User: The target is a venom protein from Orbiculariae, possibly a single domain of it.

Target sequence: MYGSFCLALFAFAFVQVNGDCNPGKYLVTMEKKELIDVVDCVSKSKDPLLCSKFAACERLMSPRVIFALEECKREVVPDGIKRCTPYSIVFESHEVPEKIFDCVVEKIDKLTLPEKKIMLNFEECTKILFEESCEKKKL

Starting binder sequence: NITDDETARFQKILRKWIKEQDGFTDADVEELLDRIRAQDPKSIDEAFELAMKYGREIKARKAAQ

Computed backbone of the complex, before any changes:
């Protein structure tokens, strides 16, 4: 009955690894969907100020994550990501940001504790940005 | 192995990131890069782990002064 704690006990909440059934949790503790919703809001905003604020959040990431993110952006969007302007959206669909996220997860198998703490700064930044500019406020 | 392109990108990203941090002078950045180089890391992941380690050591040394 016991002794298979990491392998089968968490079939409902985990797949196979002790406390680690969501590989993306190494990068961010927020839900993947929550982060993608931030990117979608910013990407469709046509607001250079909001895009600049999101870019400022990105600069708070751990450098290793920034390195992987840059690689993944080049791999997923080889023609380059569109600039955020008052006239265009950055991404047409959720699929591109999701593929970029998954690519980063695949490139980074673990973060050190200091790196995880740095990533919390990025998460806080994006949550504040979303609350101020993206949450439904009588749109 | 770390390619020359990866080394250039590593240095560019690390310099930019540290510039956003409080308390690091240009001399501190060069010390950090030199210490990483001296360890001859075999992968980008190892290089960033060293960057975090030495960055914390430099910051701790400066706070102790």
């Amino acid at each position: 009955m016991y002794g298979s704690f990491c392998l089968a006990l968490f079939a409902f909440a985990f797949v196979q690894v002790n406390g680690d059934c969501n590989p993306g949790k190494y990068l961010v503790t927020m839900e993947k969907k929550e982060l993608i919703d931030v990117v979608d809001c910013v990407s469709k905003s046509k607001d250079p100020l909001l895009c600049s604020k999101f870019a400022a959040c990105e600069r708070l990431m751990s450098p290793r994550v920034i390195f992987a993110l840059e690689e993944c952006k080049r791999e997923v969007v080889p023609d380059g990501i569109k600039r955020c302007t008052p006239y265009s959206i950055v991404f047409e669909s959720h699929e591109v940001p999701e593929k970029i996220f998954d690519c980063v997860v695949e490139k980074i198998d673990k973060l050190t504790l200091p790196e995880k703490k740095i990533m919390l700064n990025f998460e806080e930044c994006t949550k504040i940005l979303f609350e101020e500019s993206c949450e439904k406020k009588k749109l | 192995n770390i390619t020359d392109d990866e080394t250039a990108r590593f240095q560019k990203i690390l310099r930019k990131w540290i510039k956003e941090q409080d308390g690091f002078t240009d001399a501190d950045v060069e010390e950090l890069l030199d210490r990483i180089r001296a360890q001859d890391p075999k992968s980008i992941d190892e290089a960033f782990e060293l960057a975090m380690k030495y960055g914390r050591e430099i910051k701790a040394r400066k706070a102790a002064q």

Model: Every structure and binding outcome here comes from computation, not experiment.

User: What does Phe48Leu do, in the binder's third helix?

Model: Phe48Leu makes the modelled interaction far weaker than in the starting design. Phe48 rests against the target's Pro63, Arg64 and Phe67, and with leucine the binder has no reliable placement. The smaller side chain probably cannot cover this patch as a broad aromatic ring does.

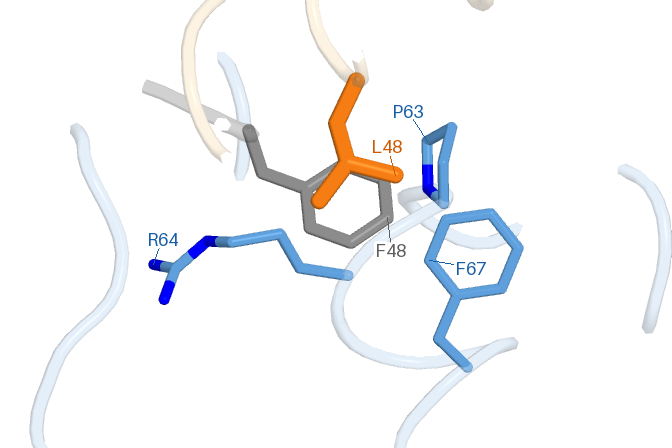
Phe48Leu, with the old side chain in gray, the new one in orange, and target Pro63, Arg64 and Phe67 in blue. Only one of the repeated predictions is pictured each time, with dashes for its possible hydrogen bonds; the discussion ignores those that don't recur across predictions.

User: What about Arg9Lys, in the first helix?

Model: Arg9Lys scores below the starting design. Arg9 lies against target Phe67 and Glu71, hydrogen-bonds to the Phe67 backbone and forms a salt bridge with Glu70. Lysine keeps the charge but leaves the docking uncertain, suggesting that arginine's reach or hydrogen-bonding geometry matters.

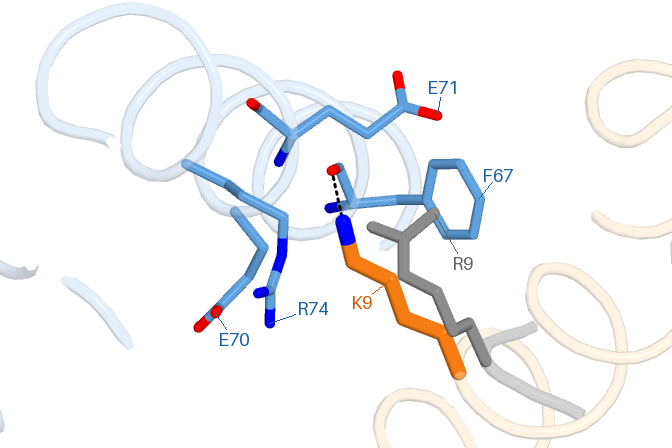
Arg9Lys beside target Phe67, Glu70, Glu71 and Arg74.

User: And Arg9Asp?

Model: Arg9Asp is predicted to impair binding severely. No dependable complex emerges, but aspartate is probably too short to replace arginine's contacts, and it would bring negative charge toward target Glu70 and Glu71.

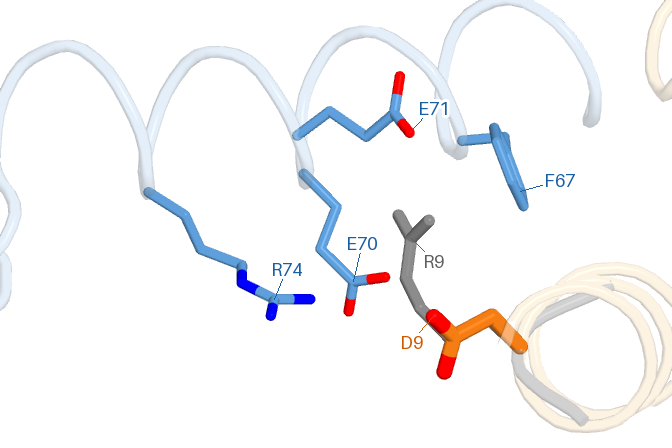
Arg9Asp laid onto the earlier pose, with target Phe67, Glu70, Glu71 and Arg74.

User: How does Asp45Tyr fare?

Model: With Asp45Tyr, the modelled interaction gets much weaker. Asp45, in the third helix, forms a salt bridge with target Arg64. A bulky, neutral tyrosine cannot keep that pairing, which may be why this variant has no settled position.

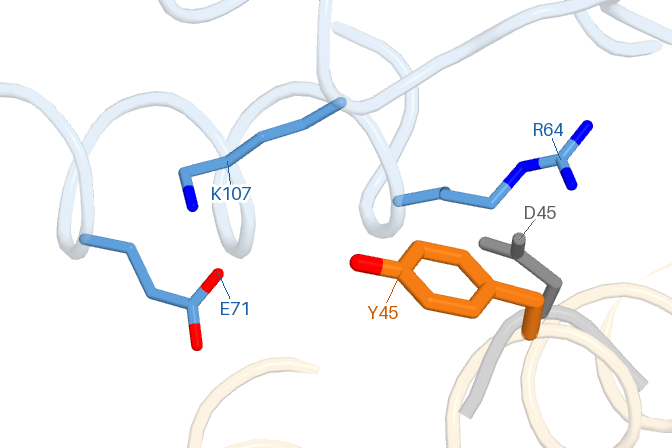
Asp45Tyr laid onto the earlier pose, with target Arg64, Glu71 and Lys107.

User: What happens with Glu49Asp?

Model: Glu49Asp is predicted to improve binding, and this variant becomes the running best. Glu49, in the third helix, only grazes target Arg64 and Thr112, whereas Asp49 forms a salt bridge with Arg64, despite sitting near the target's negative Glu115. Binder Asp45 also gains a backbone hydrogen bond to Arg64, and binder Arg9 meets target Arg74. The shorter side chain seems to position the same charge better.

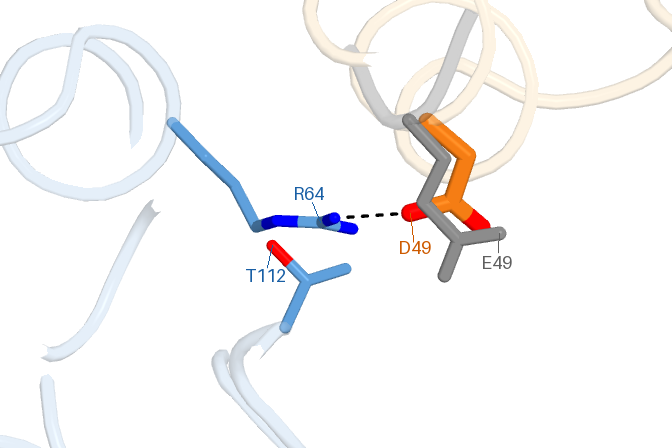
Glu49Asp beside target Arg64 and Thr112.

User: With Asp49 in place, what does Arg56Asp do?

Model: Arg56Asp scores above the running best and is carried forward. Arg56, in the third helix, touches target Pro114, while Asp56 makes no lasting target contact. Binder Arg9 loses its packing against target Arg74, and binder Asp49 is no longer close to target Glu115. Less repulsion there may help, but the contacts do not clearly explain the gain.

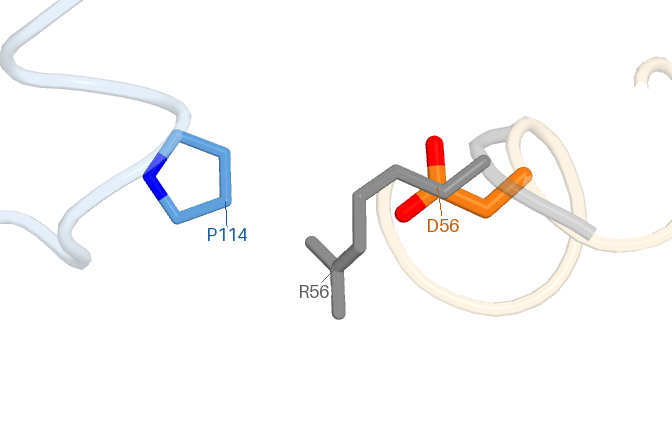
Arg56Asp beside target Pro114.

User: What about Phe10Ser?

Model: Phe10Ser weakens the modelled interaction sharply. Phe10, in the first helix, only brushes target Phe67, yet with serine the binder cannot be placed reliably. Direct contact explains little here; the ring may instead support the binder's own helical packing.

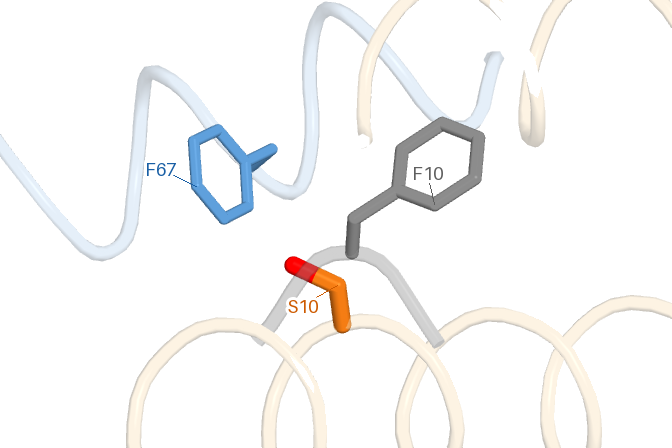
Phe10Ser beside target Phe67.

User: How does Phe48Glu compare?

Model: Phe48Glu scores far below the running best. The ring that meets target Pro63, Arg64 and Phe67 is gone, and no convincing arrangement remains. Although glutamate could in principle pair with Arg64, this spot appears to need a broad nonpolar surface.

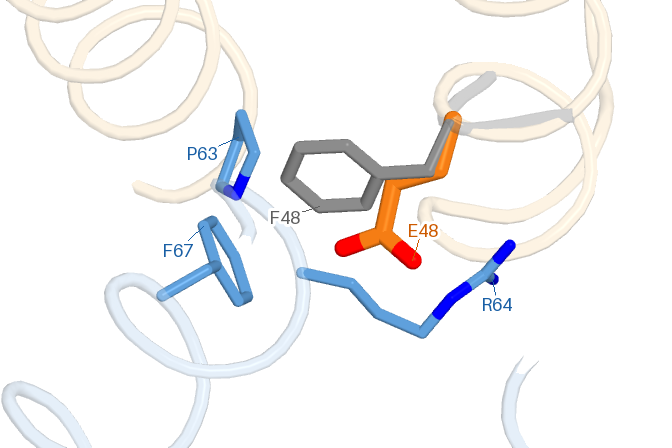
Phe48Glu laid onto the earlier pose, with target Pro63, Arg64 and Phe67.

User: And Asp49Tyr?

Model: Asp49Tyr is predicted to impair binding greatly. It removes a salt bridge to target Arg64, and the docking becomes uncertain. Together with the glutamate comparison, this suggests that a short acid suits the position.

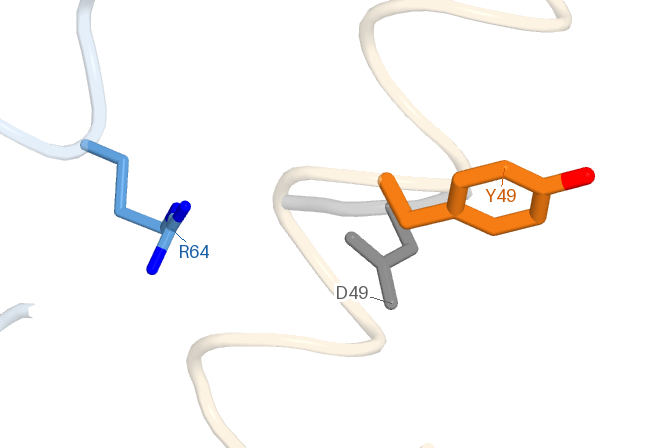
Asp49Tyr beside target Arg64.

User: What does Ile13Leu change?

Model: Ile13Leu scores about level with the running best and is not kept. Ile13, in the first helix, nestles against target Pro63, Ile66, Phe67 and Glu70. Leucine retains all but Glu70, so a similarly sized aliphatic side chain seems adequate.

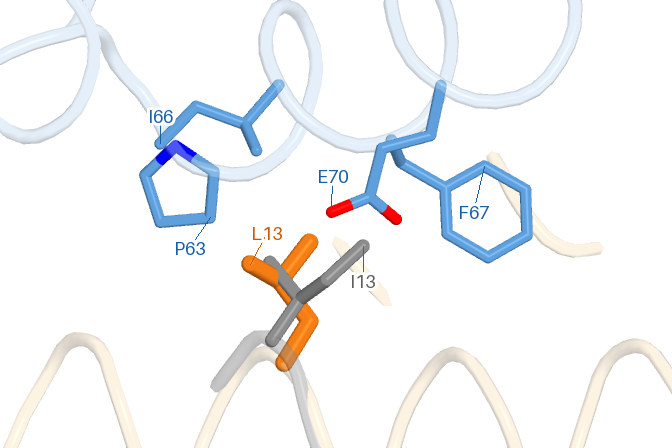
Ile13Leu among target Pro63, Ile66, Phe67 and Glu70.

User: What happens with Asp45Trp?

Model: The modelled interaction gets far weaker with Asp45Trp. The salt bridge and backbone hydrogen bond to target Arg64 disappear, and the binder docks differently. Trp45 lies against target Lys53, Cys57, Cys125, Leu129 and Glu132, hydrogen-bonding to Glu132. These new contacts apparently do not make up for the original arrangement.

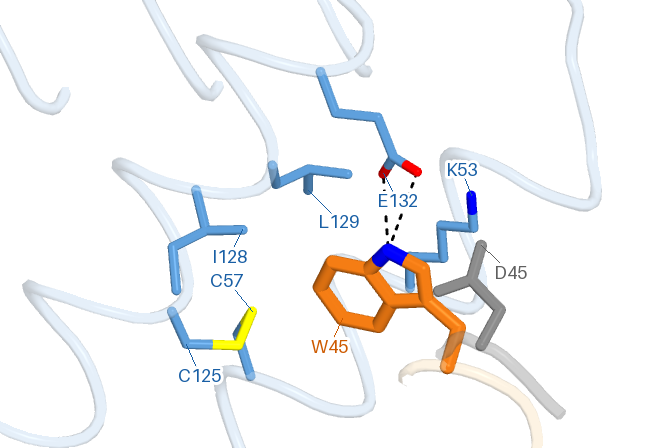
Asp45Trp with the old binder laid onto the new pose, near target Lys53, Cys57, Cys125, Leu129 and Glu132.

User: How about Trp17His?

Model: Trp17His leaves predicted binding essentially unchanged, so tryptophan stays. Trp17, in the first helix, hydrogen-bonds to the backbone of target Met61 and touches Pro63 and Ile118. Histidine touches target Pro63 and Ile66, while binder Gln21 gains a hydrogen bond to the backbone of target Arg59, perhaps offsetting the lost one.

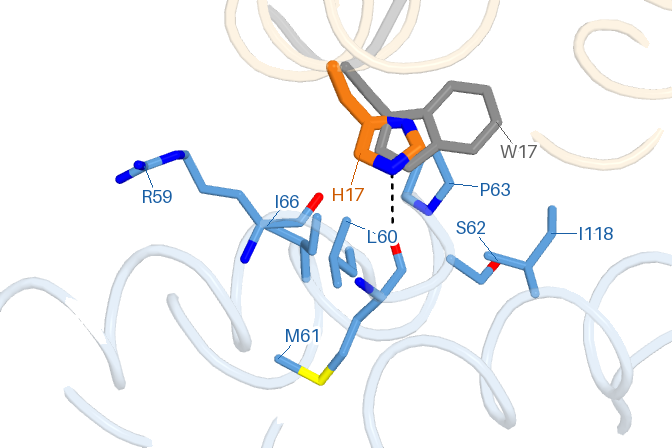
Trp17His near target Arg59, Met61, Pro63, Ile66 and Ile118.

User: What does Phe48Ile do?

Model: Phe48Ile scores far below the running best. Isoleucine still reaches target Arg64 but misses Pro63 and Phe67. The first helix suffers too: binder Glu6 loses contact with target Phe67, binder Arg9 loses its hydrogen bond there, and binder Ile13 leaves target Pro63. The ring may therefore help seat both helices.

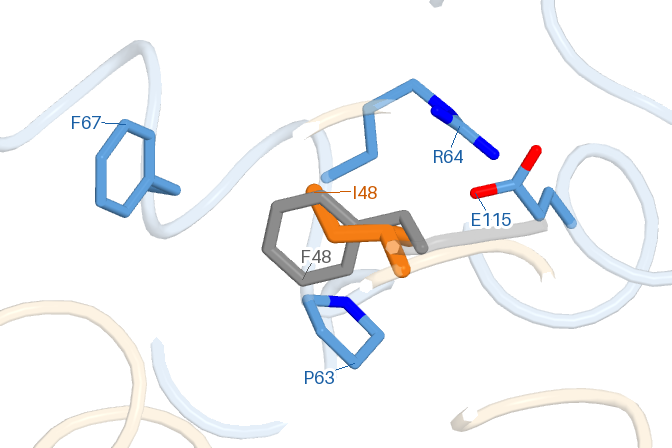
Phe48Ile near target Pro63, Arg64, Phe67 and Glu115.

User: How does Arg9Lys fare now that Asp49 and Asp56 are present?

Model: Arg9Lys is again predicted to impair binding. Like arginine, lysine touches target Phe67 and sits near the positive Arg74, but it lacks the hydrogen bond to the Phe67 backbone. That loss is a plausible cause.

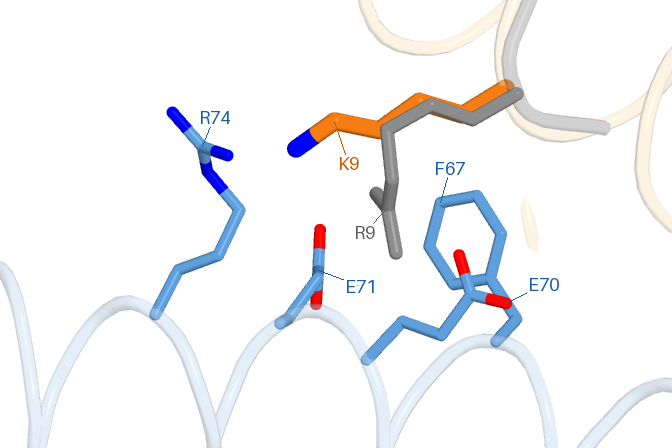
Arg9Lys with target Phe67, Glu70, Glu71 and Arg74.

User: And Ile13Tyr?

Model: Ile13Tyr makes the modelled interaction much weaker. Tyrosine keeps isoleucine's contacts with target Ile66, Phe67 and Glu70 but loses Pro63. Since leucine retains Pro63 and is tolerated, the larger, more polar ring probably fits this patch poorly.

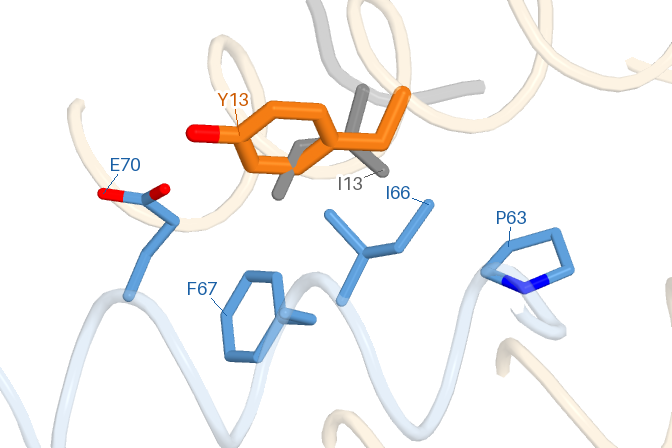
Ile13Tyr among target Pro63, Ile66, Phe67 and Glu70.

User: What about Arg9Gln?

Model: Arg9Gln scores below the running best. Glutamine stays against target Phe67 and removes the like-charge pairing with Arg74, and binder Glu20 gains contact with target Arg59. As with lysine, however, the hydrogen bond to the Phe67 backbone is missing, which may outweigh those changes.

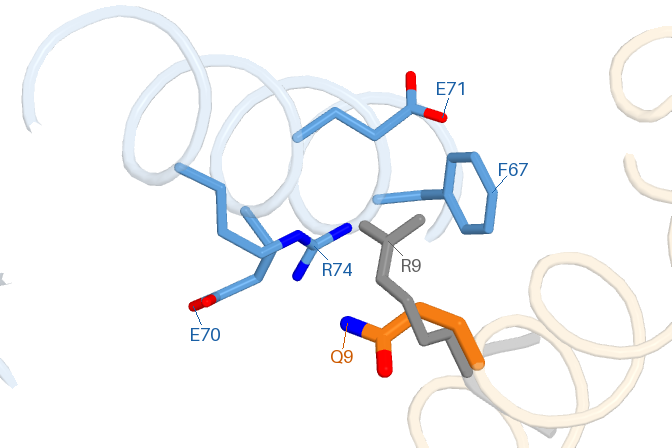
Arg9Gln beside target Phe67, Glu70, Glu71 and Arg74.

User: What does Met52Phe do?

Model: With Met52Phe the modelled interaction gets stronger, and the edit is kept. In the running best, Met52 of the third helix touches only target Glu115; phenylalanine also reaches Pro63 and Ile118. Binder Leu14 loses contact with Pro63, but the rigid ring probably covers this nonpolar surface more fully.

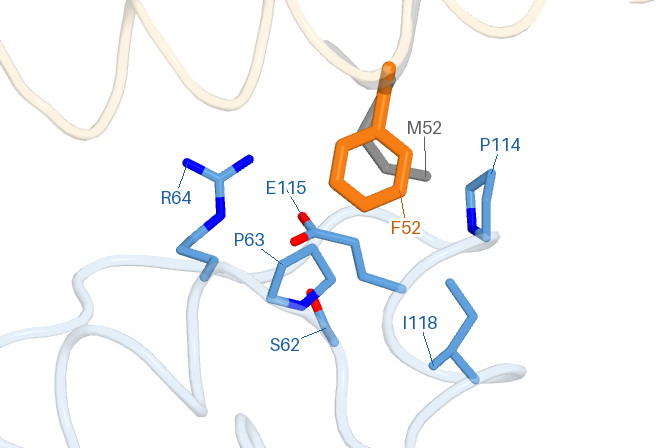
Met52Phe near target Pro63, Pro114, Glu115 and Ile118.

User: Which design ranks highest overall?

Model: The variant combining Glu49Asp, Arg56Asp and Met52Phe does. It scores far above the starting design, and its interface is predicted with confidence.

Final binder sequence: NITDDETARFQKILRKWIKEQDGFTDADVEELLDRIRAQDPKSIDEAFDLAFKYGDEIKARKAAQ

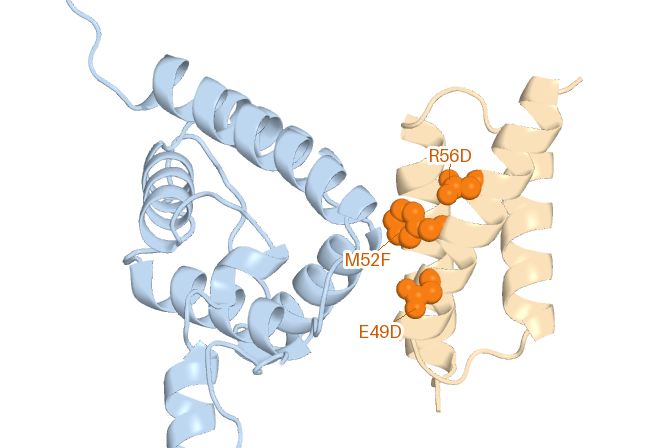
The whole final complex, with the target in pale blue, the binder in pale orange, and the side chains from Glu49Asp, Met52Phe and Arg56Asp as orange spheres.

User: What does this target want from a binder?

Model: The predictions favor close nonpolar cover of the target's Pro63, Ile66, Phe67 and Ile118. On the binder, that means phenylalanine at 48 and 52 and isoleucine or leucine at 13, with Ile44 also touching target Phe67. Position 17 accepts tryptophan or histidine.

Around this patch, they favor aspartates at binder positions 45 and 49 to pair with target Arg64. Arginine is preferred at 9, although its hydrogen bond to the target backbone does not appear in the final model. Aspartate is preferred to arginine at 56, for unclear reasons. The final model also has salt bridges from binder Asp5 to target Arg74 and from binder Glu20 to target Arg59, which no variant tests directly.

The predictions disfavor leucine, isoleucine or glutamate at binder position 48, bulky aromatics at 13, 45 or 49, and lysine, glutamine or especially aspartate at 9. They also favor keeping binder Phe10 over serine, even though it has so little contact with the target.